# Mutating a minibinder against an MmcQ/YjbR family protein

Our target was an MmcQ/YjbR family DNA-binding protein, with this sequence: MDYSAVREHALGLPETREDFPFGPEARVFKVANKMFGLLSFTEWNGHTGVGRLNLKCNPTEALMLRDLFAAVIPGYHMNKTHWNSVMLDGTVPAPEIARMIDRSYGLVVKSLPRATRRGMELRWGEAALYR

The minibinder started out as: MDVREQKALIERMEEVFRIFRRFIREGNRRDADAALRELEELFERFERYPDRDEDVEDMYDVVRGFVKEELRRSQ

Structure prediction before any mutation:
């Protein structure tokens, strides 16, 4: 899954917006104005211009994903308990990246103030929000 | 302070970062240094809050990271 496919997947999630608070080199994905993803570029294994995708993650799952995939590391410039960085170097299967995006989105939606969260659940259904 | 004030502080940091980055990339060292000093003051203000909102703190970490990256590049 490359940079473009990640962007398309994230923007396909209900009520997702993108923002560039740090300029065009860093793409922030938000739902209800809370960040669930940060897509940027980095140097990785001697290559420049590699996509780096920061995603929120359940702490136990975050540790497991880091053990499974060399390209999944503790969140770069993020809380390392709750965030992972996924390097888009081709080694993490596309279905795994898509699932990580969906999980990050779902965690952020679950953390929204109750009225906001409930409104989204009524508009979309829980299955669409918590994939 | 309340979450609204915390969000406003982060938004100010984002704005000042964009100004800082512009000045650095234009070679305007005087104005870049001034922007950096304002960022550092904003960081200190945020760090003094005892009850920081988790989502706001995540954005704070990102701002700090981008400031560090930009400084490293400019050397």
């Amino acid at each position: 899954m490359d940079y473009s496919a990640v962007r398309e997947h994230a923007l396909g999630l209900p009520e997702t917006r993108e923002d560039f608070p740090f300029g065009p080199e860093a793409r922030v994905f938000k739902v209800a104005n809370k960040m669930f993803g940060l897509l940027s570029f980095t140097e990785w294994n001697g290559h420049t211009g590699v996509g780096r995708l920061n995603l929120k993650c359940n702490p136990t799952e975050a540790l497991m994903l880091r053990d499974l995939f060399a390209a999944v590391i503790p969140g770069y410039h993020m809380n390392k308990t709750h965030w992972n960085s996924v390097m888009l170097d081709g080694t993490v299967p596309a279905p795994e990246i898509a699932r990580m995006i969906d999980r990050s989105y779902g965690l952020v939606v679950k953390s929204l103030p109750r009225a906001t969260r409930r409104g989204m659940e009524l508009r979309w259904g829980e299955a669409a929000l918590y994939r | 302070m309340d979450v609204r004030e915390q969000k406003a502080l982060i938004e100010r940091m984002e704005e000042v970062f964009r100004i800082f980055r512009r000045f650095i990339r234009e070679g305007n060292r005087r104005d870049a240094d001034a922007a950096l000093r304002e960022l550092e003051e904003l960081f200190e203000r945020f760090e003094r809050y005892p009850d920081r909102d988790e989502d706001v703190e995540d954005m704070y970490d990102v701002v700090r990271g981008f400031v560090k990256e930009e400084l490293r590049r400019s050397q």

Nothing was measured in the lab, so every structure and every effect described here was a computed prediction.

1. We begin with D to H at position 61, in the binder's helix 3, where the aspartate only grazed the target's H77, M78 and N79. When this mutation was introduced, predicted binding was essentially unchanged, and the starting sequence remained the working design. The histidine brushed H77 and M78, and binder E54 lost its salt bridge to target K56, apparently at little cost.

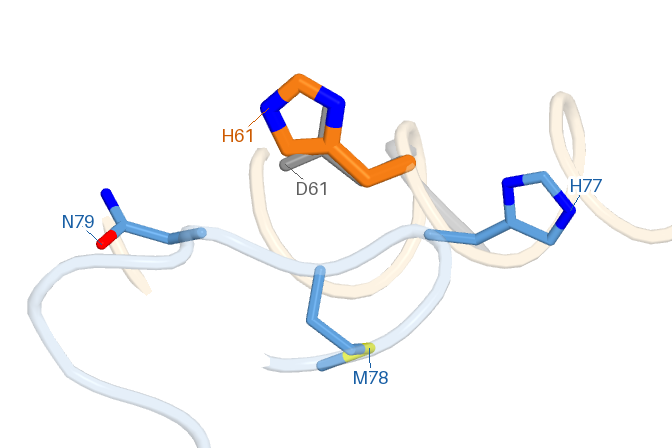
D to H at position 61, with the old side chain gray, the new one orange, and target H77, M78 and N79 blue. These views use one predicted model apiece and draw its polar contacts as dashes; the discussion ignores those that don't recur across predictions.

2. Farther along helix 3 came E to T at position 69, where the glutamate hydrogen-bonded to target Y76. The variant was predicted to keep about the same affinity and was set aside. Threonine bonded to target H77 instead, plausibly an even trade, while binder E70 came near the like-charged target E25.

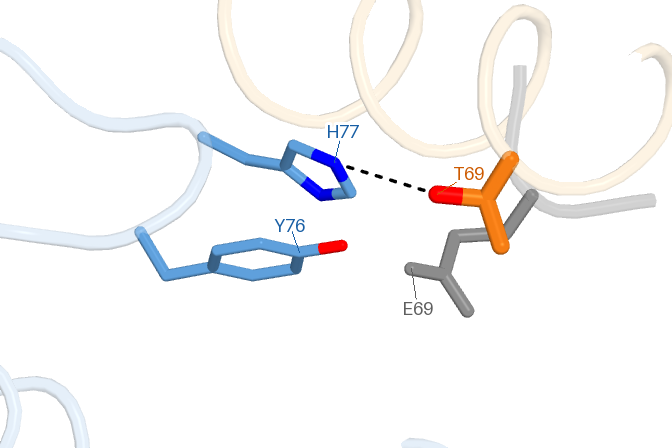
E to T at position 69, beside target Y76 and H77.

3. The same glutamate, with its bond to target Y76, was shortened by E to D at position 69. The binder was expected to bind more tightly, and this became the working design. Aspartate hydrogen-bonded to and rested against both Y76 and H77. The backbone of binder G65 also bonded to H77, although binder D55 lost its salt bridge to target K56. The shorter side chain probably placed its carboxylate where it could engage both loop residues.

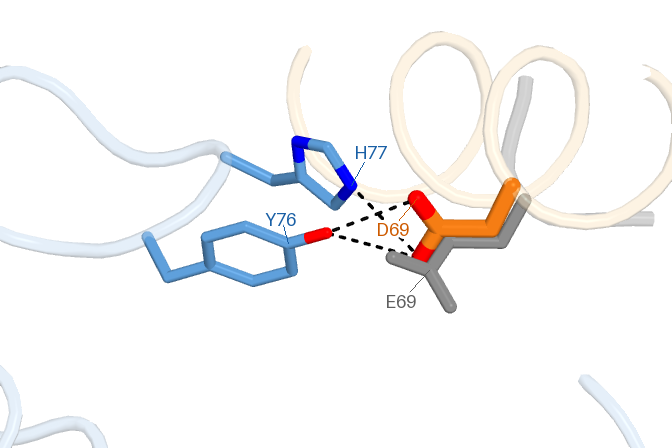
E to D at position 69, beside target Y76 and H77.

4. In helix 1, F to Y at position 17 altered a ring lying against target F22. Modelled binding stayed much the same, so phenylalanine was retained. Tyrosine met F22 too, suggesting that the ring made the contact and the hydroxyl added little.

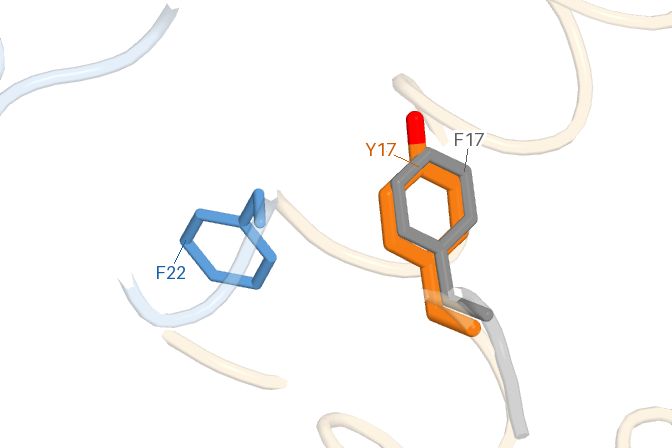
F to Y at position 17, with target F22.

5. Back in helix 3, M to N at position 59 replaced a side chain nestled against target F22 and M35. This variant roughly held its predicted affinity and was not adopted. Asparagine hardly reached either residue, and the contacts did not explain why losing that packing cost so little.

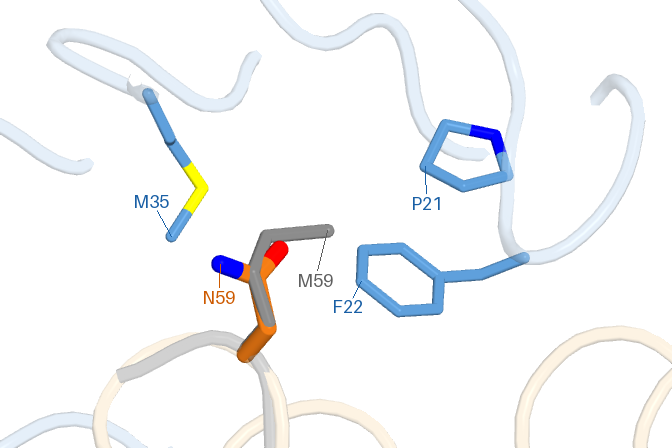
M to N at position 59, with target P21, F22 and M35.

6. Next was F to I at position 66, where the helix 3 phenylalanine touched target F22, A26 and L38. With isoleucine, the binder was expected to bind far less tightly, and the mutation was dropped. Of those partners only F22 remained. Binder R25 also lost its salt bridge to target E25, though binder D55 and V62 gained contacts with target K56 and M35, respectively. Isoleucine branches right beside the backbone, a shape that may have fitted this helical site poorly.

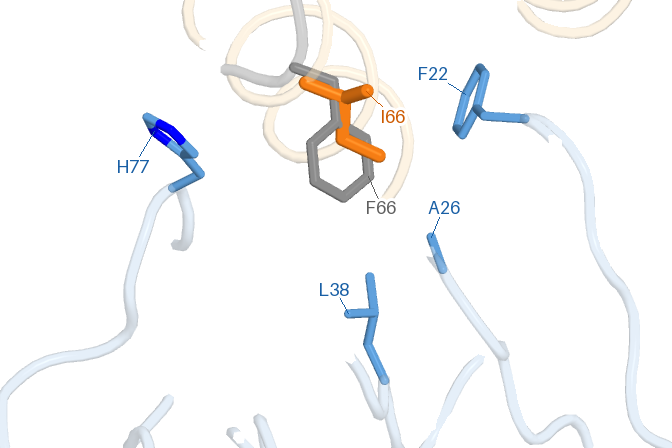
F to I at position 66, among target F22, A26, L38 and H77.

7. E to D at position 54 shortened a helix 3 residue that formed a salt bridge with target K56. When it was introduced, computed binding hardly moved, and glutamate stayed. Aspartate made no lasting target contact, so the bridge seemed to contribute little.

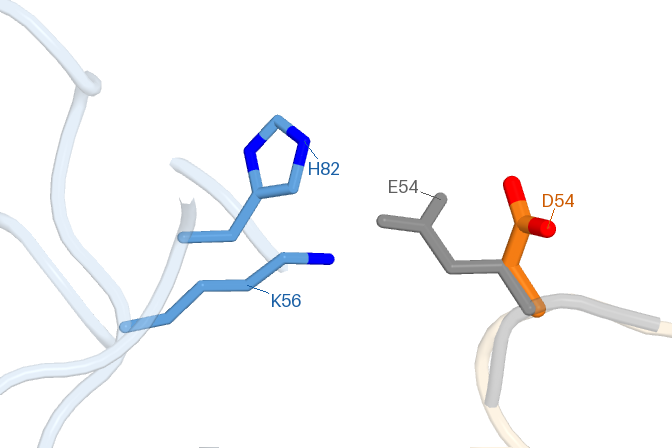
E to D at position 54, with target K56 and H82.

8. F to N at position 66 put a small amide in place of the ring contacting target F22, A26 and L38. The variant was predicted to lose a great deal of affinity and was discarded. In an altered pose, asparagine hydrogen-bonded to target R52 and N54 and leaned on R52. Those polar contacts apparently could not replace hydrophobic packing.

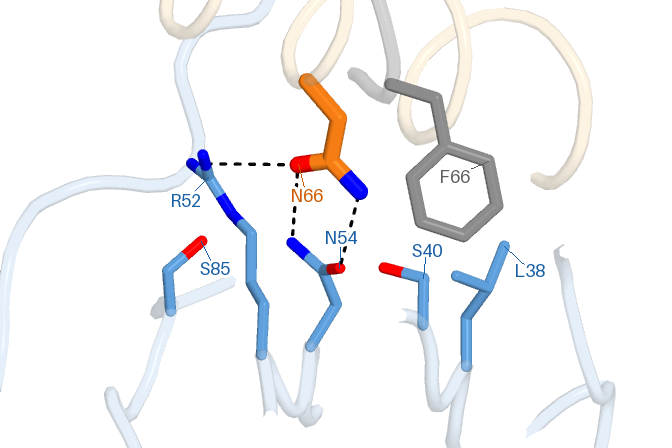
F to N at position 66, with the old binder laid onto the new pose, near target L38, S40, R52, N54 and S85.

9. F to L at position 66 again replaced the ring that met target F22, A26 and L38. With leucine, tighter binding was expected, and it joined D69 in the working design. Leucine touched only F22, while binder M59 gained packing against target P21. Isoleucine had kept the same partner, so the difference probably lay in shape: leucine branches farther out, suits helices well, and may have let the binder settle more comfortably.

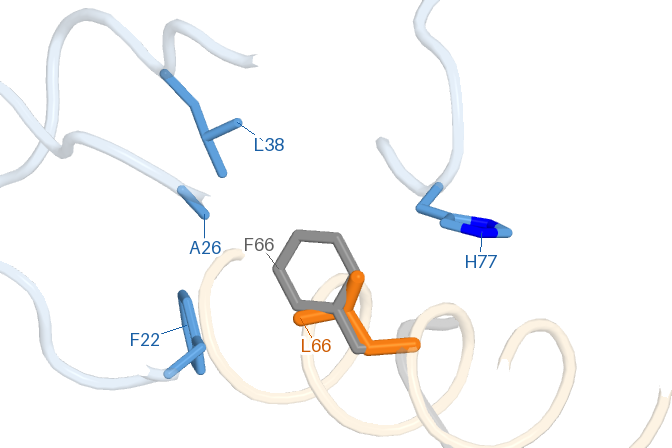
F to L at position 66, among target F22, A26, L38 and H77.

10. One helical turn away, V to W at position 62 enlarged a residue seated against target F22, L38 and M78. When it entered the working design, predicted binding was greatly weakened, so valine stayed. Tryptophan kept those partners, added target A26 and H77, and made a backbone hydrogen bond with H77. Binder D58 also reached M78. Despite the added contacts, the bulky ring may have kept the helix from sitting properly.

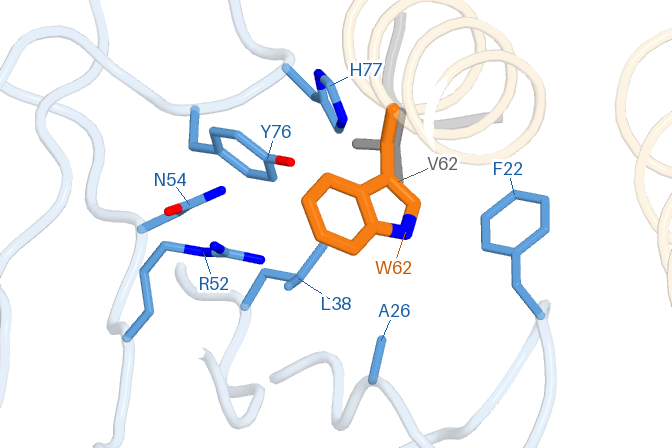
V to W at position 62, among target F22, A26, L38, R52, N54, Y76 and H77.

11. In helix 1, E to D at position 14 trimmed a side chain lying along target P21 and F22. This variant lost affinity in the prediction and was left behind. Aspartate touched the same residues, so the contacts offered no clear explanation. Perhaps glutamate's extra methylene covered that loop better.

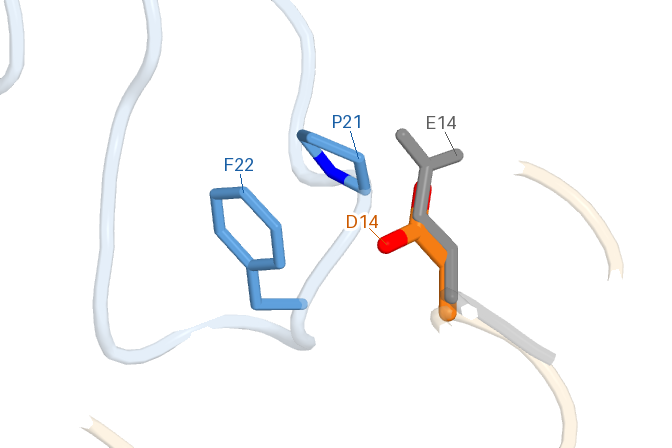
E to D at position 14, with target P21 and F22.

12. D to N at position 55 removed the charge from a helix 3 residue resting on target K34. The binder was expected to bind about as tightly, and aspartate was retained. Asparagine still met K34 and added a hydrogen bond to the backbone of target M35, which may merely have replaced a bond to water.

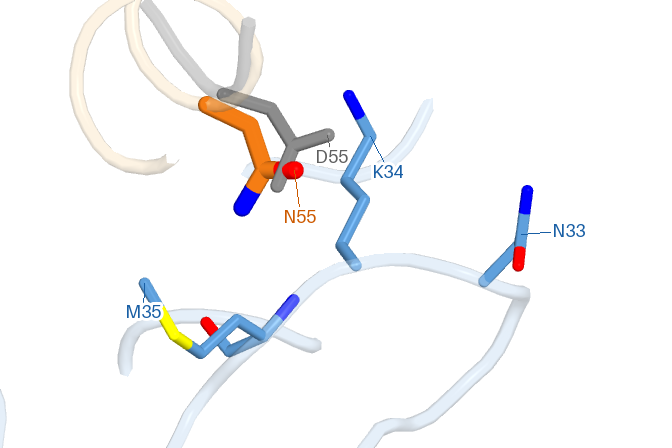
D to N at position 55, with target N33, K34 and M35.

13. E to D at position 54 came up again, now with L66 in the binder and the glutamate still paired with target K56. Predicted binding was left essentially unchanged, and the working design stood. As before, aspartate found no stable partner, presumably for lack of reach.

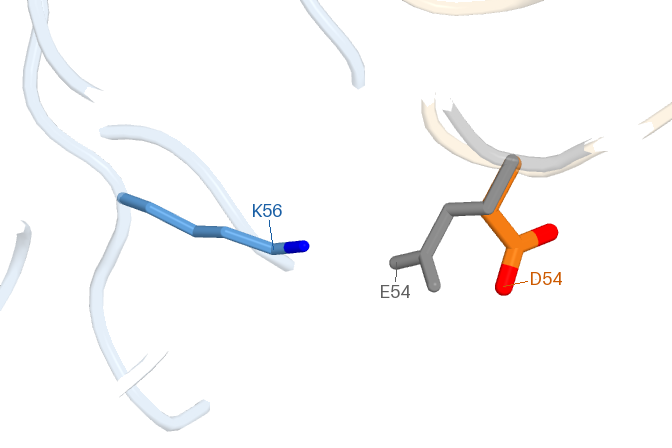
E to D at position 54, beside target K56.

14. E to K at position 54 reversed the charge that paired with target K56. The variant kept roughly the same computed affinity and was not taken forward. Lysine had no persistent target contact, further evidence that this salt bridge was dispensable.

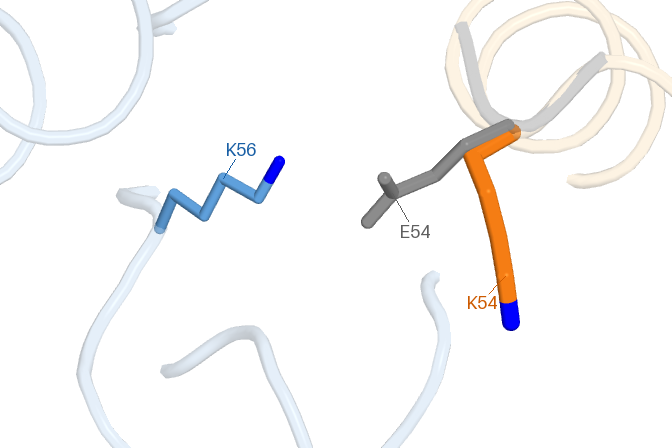
E to K at position 54, beside target K56.

15. D to V at position 61 put a hydrophobic group where aspartate skimmed target H77, M78 and N79. With valine, binding was expected to be about as tight, so aspartate stayed. Valine packed against H77 and M78, but perhaps too near the rim of the interface to matter.

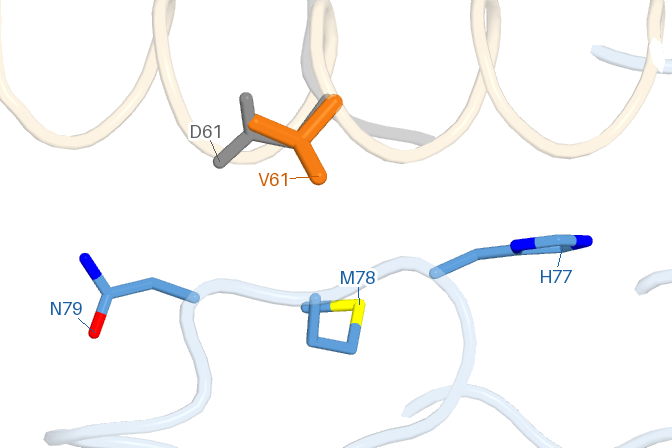
D to V at position 61, with target H77, M78 and N79.

16. D to S at position 61 swapped that same aspartate, in light contact with target H77, M78 and N79, for a smaller polar residue. Modelled binding changed little, and serine was not kept. It just brushed H77, while binder R21 gained packing against target E25. Position 61 seemed to tolerate quite different chemistries.

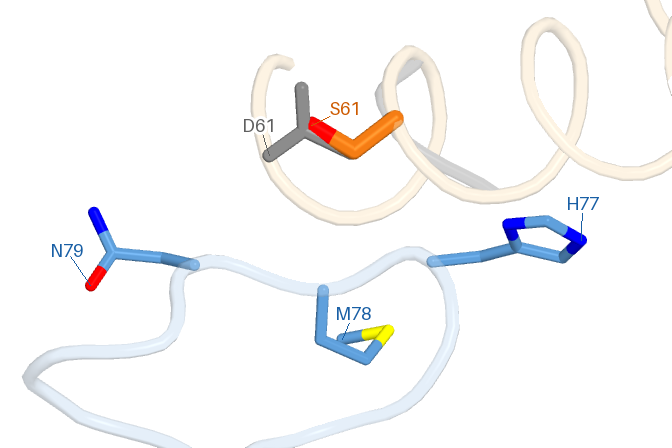
D to S at position 61, with target H77, M78 and N79.

17. R to V at position 21 replaced a helix 1 arginine that formed a salt bridge with target E25. The variant was predicted to retain similar affinity, and arginine stayed. Valine had no consistent target contact, and binder E70 no longer sat near E25. Relief of that repulsion may have offset the lost bridge, or binder R25, also paired with E25, may have sufficed.

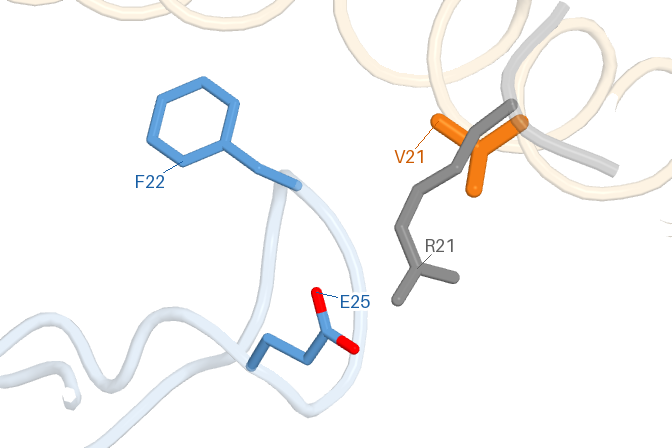
R to V at position 21, with target F22 and E25.

The best design overall carried E to D at position 69 and F to L at position 66. It had a confidently modelled interface and was predicted to bind far better than the start. Its sequence was: MDVREQKALIERMEEVFRIFRRFIREGNRRDADAALRELEELFERFERYPDRDEDVEDMYDVVRGLVKDELRRSQ

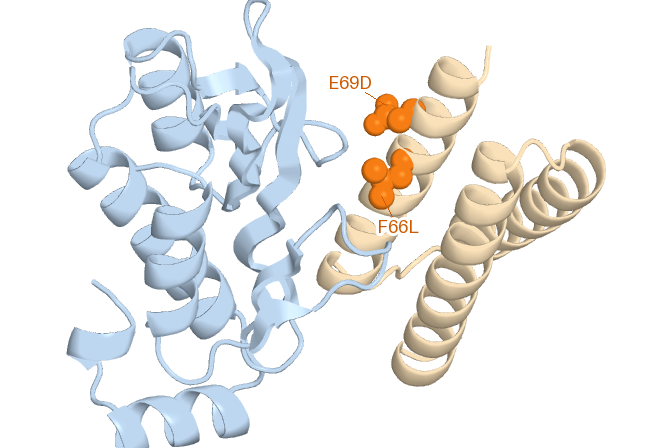
The final complex, with the target pale blue, the binder pale orange, and the mutated side chains D69 and L66 as orange spheres.

So what did this target want from a binder? The predictions favored a hydrophobic face around target F22, built from binder F17, M59, V62, V63 and L66. Fit mattered most at position 62, where valine far outdid bulky tryptophan, and at 66, where leucine beat phenylalanine, and isoleucine and asparagine were the residues to avoid.

They also favored acids of particular lengths: aspartate at 69 to engage target Y76 and H77, and glutamate at 14 against target P21 and F22. Binder R18, R25 and D58 bonded to target P21, E25 and W83, respectively, but were never varied. Positions 17, 21, 54, 55, 59 and 61 tolerated the individual mutations tried, without predicted gain. On this surface, the predictions rewarded a well-fitting side chain more than simply adding contacts.